The starting design was an antibody Fv modelled against a CULT domain-containing protein from Desulfobulbaceae.

Target: MRGEPAGRRDETVLSDDREEEREGENPGIFCRTCAHRISSDNDRIAVNGSHTHTFFNPAGLVFELGCFRRAPGCLVSSEASNQFTWFAGYSWRPAFCARCAGHLGWRFEKVDHAFFSLILANLKNG

Starting design: VH: EVQLVESGGGLVQPGGSLRLSCAASGYTFSNYAIHWVRQAPGKGLEWIGGINPEYGFSIFSPKFKGRFTISADTSKNTAYLQMNSLRAEDTAVYYCARQDGDDILLYWGQGTLVTVSS VL: DIQMTQSPSSLSASVGDRVTITCRASSSDEYTTVHWYQQKPGKAPKLLIYSYDNLQSGVPSRFSGSRSGTDFTLTISSLQPEDFATYYCQQLDSDDTERTFGQGTKVEIK

Residues are numbered sequentially along each chain. Heavy-chain CDR-H2 lay against a largely hydrophobic patch around target Leu75 and Phe96, while CDR-H3 and light-chain CDR-L3 met the target loops carrying Thr33 to Arg37 and Ala98 to Cys100. All structures and binding effects here were computed from modelled interfaces, not measured. Each variant was compared with the reference, the best design up to that point.

## Heavy-chain Phe57Trp

The first variant changed heavy-chain phenylalanine 57 to tryptophan. The CDR-H2 phenylalanine had rested against target Leu75 and Phe96. Modeling suggested that the binder lost much of its affinity. No reliable pose emerged, perhaps because the larger indole did not fit where the phenyl ring had.

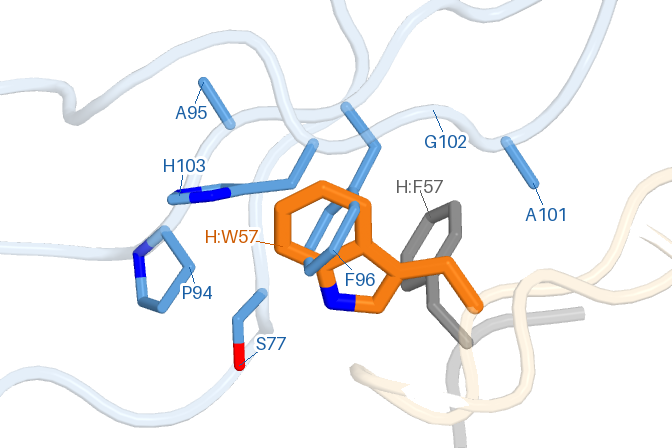
Heavy-chain Phe57Trp laid onto the earlier pose near target Phe96 and Ala101, with the old side chain gray, the new one orange and target residues blue. In every panel, a dashed line is a polar contact in that particular model; the description keeps to bonds found in a majority of the models.

## Heavy-chain Asp102Thr, light-chain Ser94Asn

This variant changed heavy-chain aspartate 102 to threonine and light-chain serine 94 to asparagine. Asp102 had made a backbone hydrogen bond with target Thr33; Ser94 had touched target Phe30 and hydrogen-bonded along Ala35, His36 and Arg37. The variant was predicted to bind far less tightly than the reference. It could not be placed with confidence. Asparagine may have crowded the serine's site, but either mutation could have been responsible.

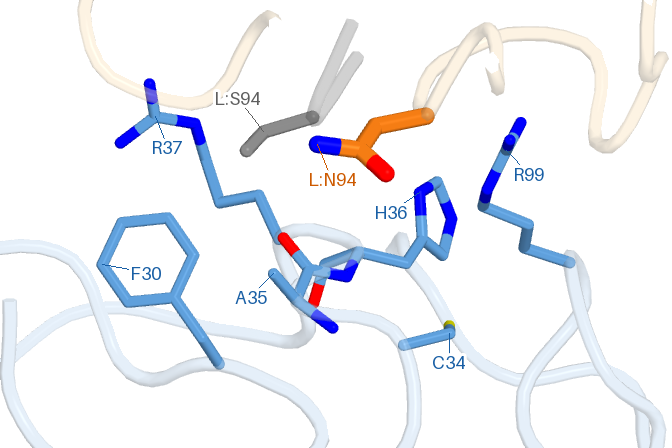
Light-chain Ser94Asn laid onto the earlier pose, beside target Phe30 and Ala35 to Arg37.

## Heavy-chain Ile59Ala, light-chain Tyr31Lys

Heavy-chain isoleucine 59 went to alanine, and light-chain tyrosine 31 to lysine. The isoleucine had packed against target Arg99, Cys100 and Ala101, the tyrosine against target Phe30. Compared with the reference, the pair showed a large predicted loss of affinity. The pose became uncertain. Both mutations gave up nonpolar surface, a plausible cost that could not be divided between them.

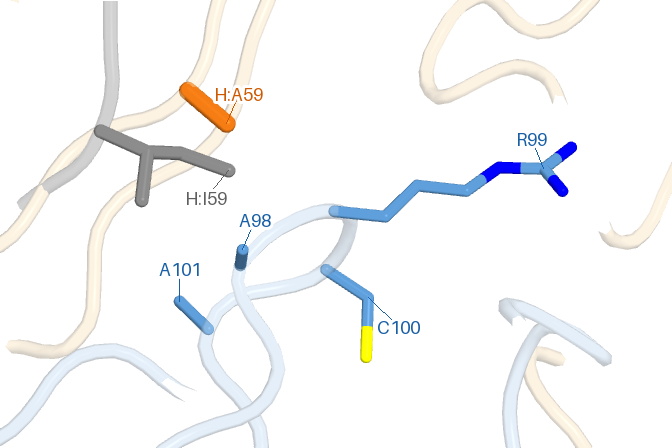
Heavy-chain Ile59Ala beside target Arg99, Cys100 and Ala101.

## Light-chain Ser94Gly

Here the only mutation was light-chain serine 94 to glycine, in CDR-L3, where the serine had followed target Ala35 to Arg37. With glycine in place, the binder was expected to bind much more loosely. No dependable pose was found. Glycine removes the hydroxyl and frees the backbone, which may have unsettled the loop's hydrogen bonding.

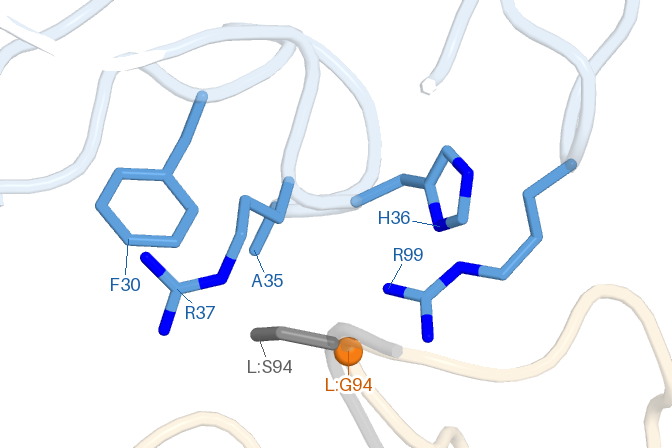
Light-chain Ser94Gly beside target Phe30, Ala35, His36 and Arg37.

## Heavy-chain Asp103Tyr, light-chain Arg99Tyr

This variant changed heavy-chain aspartate 103 to tyrosine and light-chain arginine 99 to tyrosine. Asp103 had contacted target Thr33 and Cys34 and formed a salt bridge with target Arg99. The light-chain arginine had packed against that same target arginine and hydrogen-bonded to its backbone. Modeling suggested a steep fall in affinity. The complex had no convincing pose. Losing the salt bridge or adding bulky rings could each explain that.

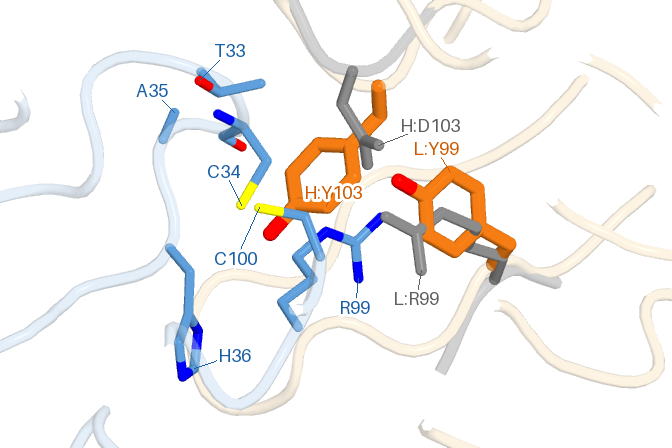
Heavy-chain Asp103Tyr and light-chain Arg99Tyr laid onto the earlier pose, near target Thr33, Cys34 and Arg99.

## Heavy-chain Tyr55Phe and Gln99Leu

In the heavy chain, tyrosine 55 went to phenylalanine and glutamine 99 to leucine. Tyr55 had lain against target Pro94, Phe96 and His103, hydrogen-bonding to the histidine; Gln99, in CDR-H3, had only grazed target Thr33 and Cys100. The variant was predicted to bind more tightly and became the reference.

Phe55 kept the packing, gave up the hydrogen bond and also touched target Arg2. Leu99 settled against target Cys100, while light-chain Thr97 lost its packing on target Arg99. A nonpolar neighbour may suit the cysteine better, though this variant could not apportion the credit.

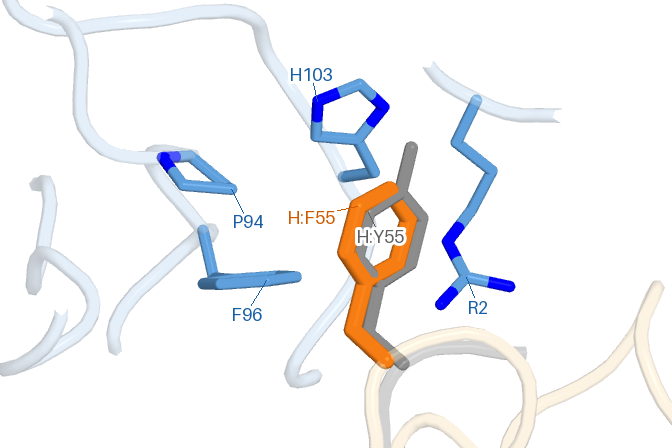
Heavy-chain Tyr55Phe with target Arg2, Pro94, Phe96 and His103.

## Heavy-chain Ile59Leu

Next, heavy-chain isoleucine 59 was changed to leucine. This CDR-H2 residue had covered target Arg99 to Ala101. Relative to the reference, computed affinity dropped sharply. The model offered no trustworthy pose. Since the two residues are isomers, isoleucine's branching next to the backbone probably mattered more than hydrophobicity alone.

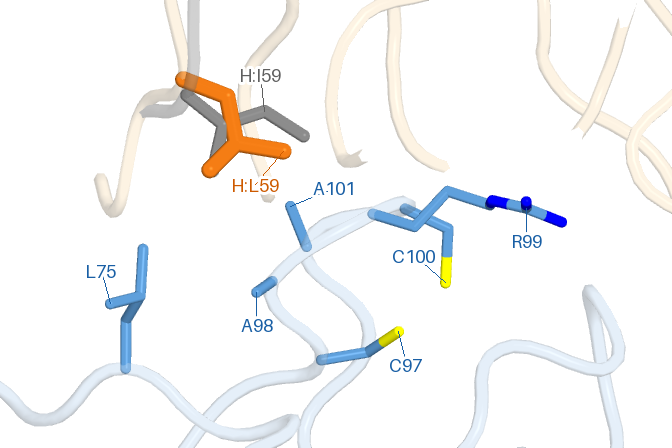
Heavy-chain Ile59Leu near target Arg99, Cys100 and Ala101.

## Light-chain Arg99Ile

This variant changed light-chain arginine 99 to isoleucine. The arginine had bonded to the backbone of target Arg99 while holding its own positive charge close to that residue's. Once mutated, the binder was expected to bind far more loosely. Its placement was unresolved. The arginine's reach and hydrogen bonding apparently outweighed any repulsion.

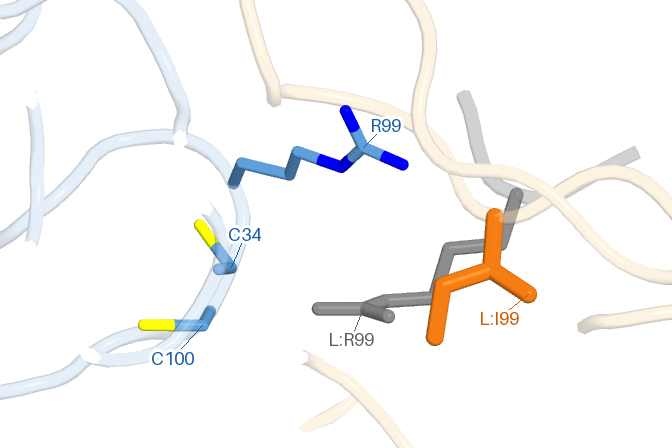
Light-chain Arg99Ile laid onto the earlier pose, near target Cys34, Arg99 and Cys100.

## Light-chain Asp93Asn

Light-chain aspartate 93, whose backbone had hydrogen-bonded to target Arg99, was changed to asparagine. Modeling suggested that the binder gained affinity, and the mutation was carried forward. Asn93 made the same bond, so the contacts did not explain the gain. Removing a charge from the acidic CDR-L3 may have eased repulsion within the loop.

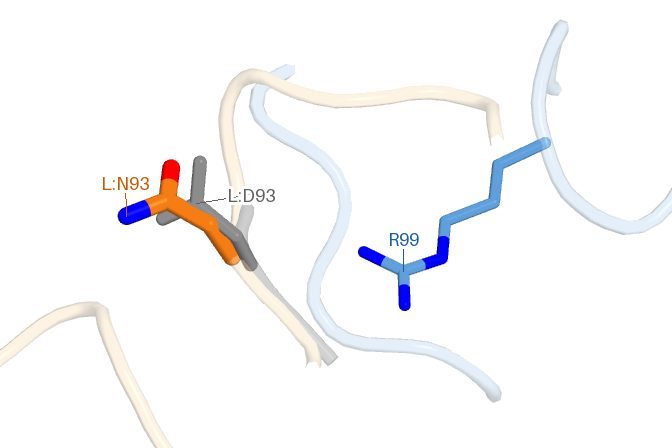
Light-chain Asp93Asn beside target Arg99.

## Light-chain Ser94Ala and Arg99Lys

In the light chain, serine 94 went to alanine and arginine 99 to lysine. The serine had engaged target Phe30 and Ala35 to Arg37, and the arginine had engaged target Arg99. The variant was predicted to bind less tightly than the reference.

Ala94 retained the contacts with target Phe30, His36 and Arg37 but lost the hydrogen bond to the Ala35 backbone. Lys99 lost both packing and hydrogen bonding, yet stayed near the like charge of target Arg99. Either change could have contributed.

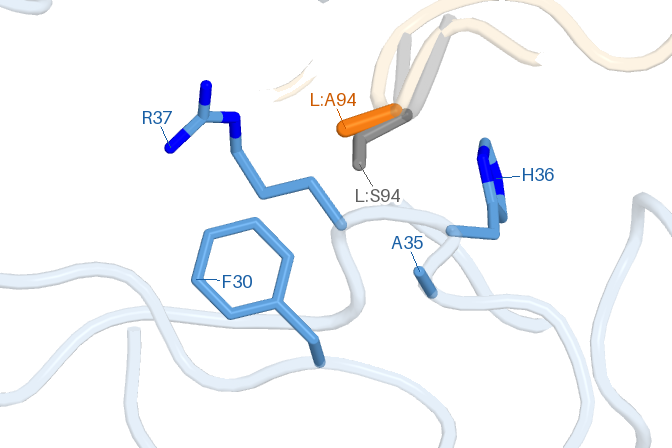
Light-chain Ser94Ala, with the old binder laid onto the new pose, beside target Phe30 and Ala35 to Arg37.

## Light-chain Arg99Thr

This variant changed light-chain arginine 99, the partner of target Arg99, to threonine. Against the reference, it showed a large predicted loss of affinity. No credible pose resulted. Threonine can donate a hydrogen bond but was probably too short to reach. Isoleucine, tyrosine and lysine likewise lacked arginine's long arm tipped with a guanidinium group.

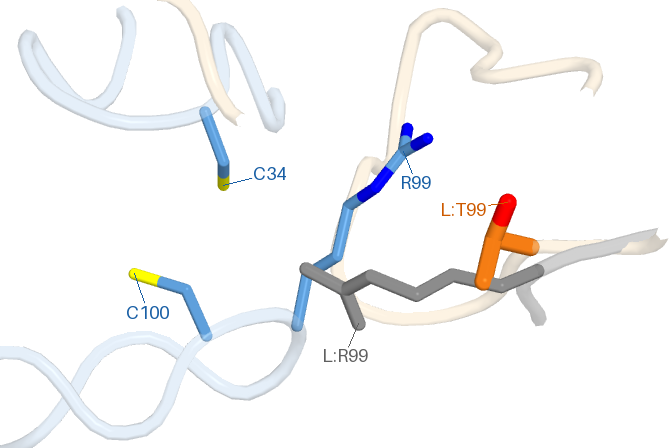
Light-chain Arg99Thr laid onto the earlier pose, near target Cys34, Arg99 and Cys100.

## Light-chain Leu92Ala

Light-chain leucine 92, which had packed against target Arg99, was changed to alanine. With this mutation the binder was expected to bind more tightly, and it became the reference. Ala92 scarcely reached the arginine, whose hydrogen bond with the light-chain Asn93 backbone gave way to one with the light-chain Glu98 backbone. The extra room may have let CDR-L3 settle more comfortably around it.

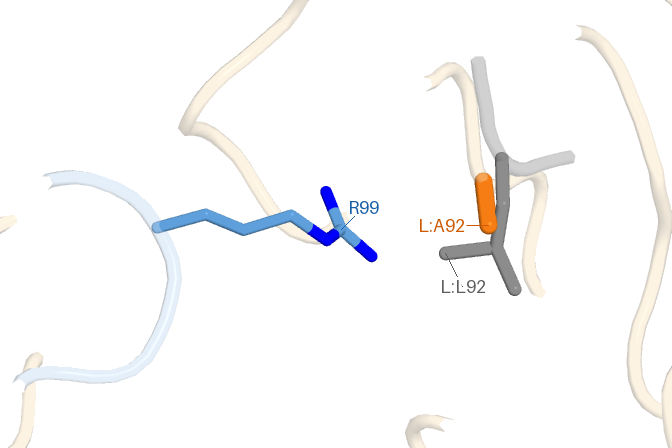
Light-chain Leu92Ala beside target Arg99.

## Heavy-chain Phe55Tyr

This variant returned heavy-chain phenylalanine 55 to tyrosine. The ring had lain against target Pro94, Phe96 and His103. Modeling suggested that affinity stayed about the same, and the reference kept phenylalanine. Tyrosine preserved the packing and restored the hydrogen bond to His103. The hydroxyl thus seemed dispensable, hinting that heavy-chain Leu99 had driven the earlier joint gain.

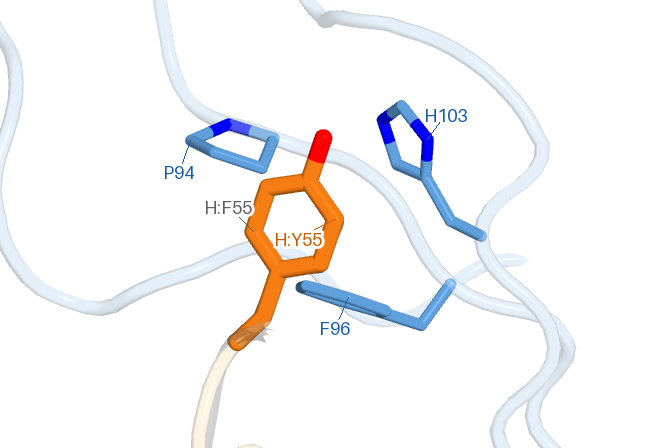
Heavy-chain Phe55Tyr with target Pro94, Phe96 and His103.

## Heavy-chain Phe57Ser

Heavy-chain phenylalanine 57, seated against target Leu75 and Phe96, was changed to serine. The variant was predicted to bind far less tightly than the reference. Its pose could not be established. Serine presumably left the hydrophobic patch uncovered; together with the tryptophan result, this suggested a site that suits a ring of phenylalanine's size.

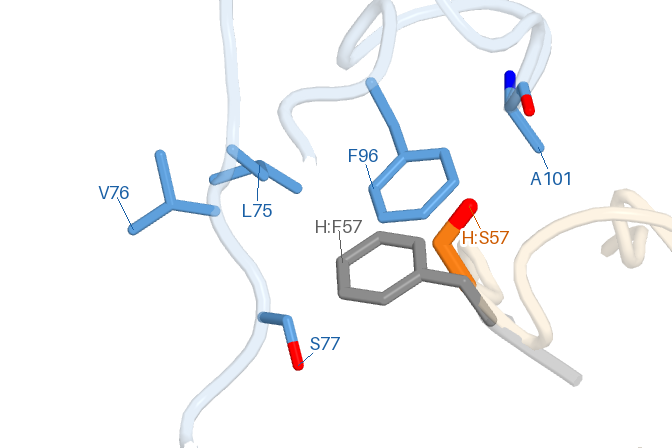
Heavy-chain Phe57Ser laid onto the earlier pose, near target Leu75 and Phe96.

## What the predictions favor

The best design carried heavy-chain Tyr55Phe and Gln99Leu with light-chain Leu92Ala and Asp93Asn. Its interface was modelled with confidence, and its predicted binding was far better than the starting design's.

Final design: VH: EVQLVESGGGLVQPGGSLRLSCAASGYTFSNYAIHWVRQAPGKGLEWIGGINPEFGFSIFSPKFKGRFTISADTSKNTAYLQMNSLRAEDTAVYYCARLDGDDILLYWGQGTLVTVSS VL: DIQMTQSPSSLSASVGDRVTITCRASSSDEYTTVHWYQQKPGKAPKLLIYSYDNLQSGVPSRFSGSRSGTDFTLTISSLQPEDFATYYCQQANSDDTERTFGQGTKVEIK

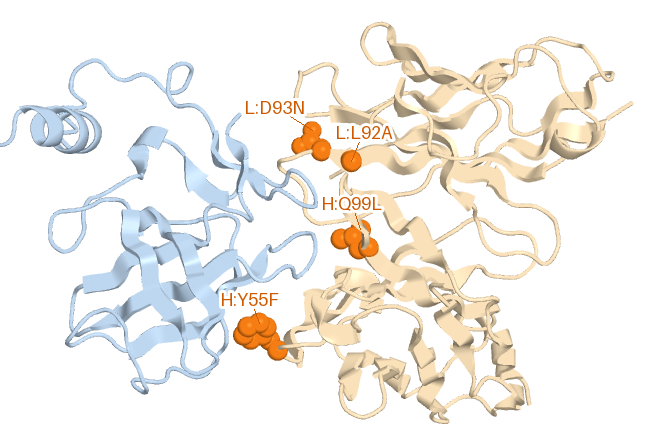
The final complex, with the target pale blue, the binder pale orange and side chains that differ from the start as orange spheres.

On the heavy chain, the predictions favored closely fitted nonpolar side chains: phenylalanine at 57 against target Leu75 and Phe96, isoleucine at 59 over target Arg99 to Ala101, either phenylalanine or tyrosine at 55, and probably leucine at 99 against target Cys100.

On the light chain, they favored serine at 94 along target Ala35 to Arg37, and arginine at 99 to reach the target Arg99 backbone, with a small alanine at 92 and a neutral asparagine at 93. Heavy-chain Asp102 and Asp103 and light-chain Tyr31 also held interface contacts and seemed worth keeping, although they were only changed alongside other positions.

The mutations to avoid, by these predictions, were those that resized heavy-chain Phe57, reshaped heavy-chain Ile59, stripped the side chain from light-chain Ser94, or replaced light-chain Arg99 to escape its apparent charge clash.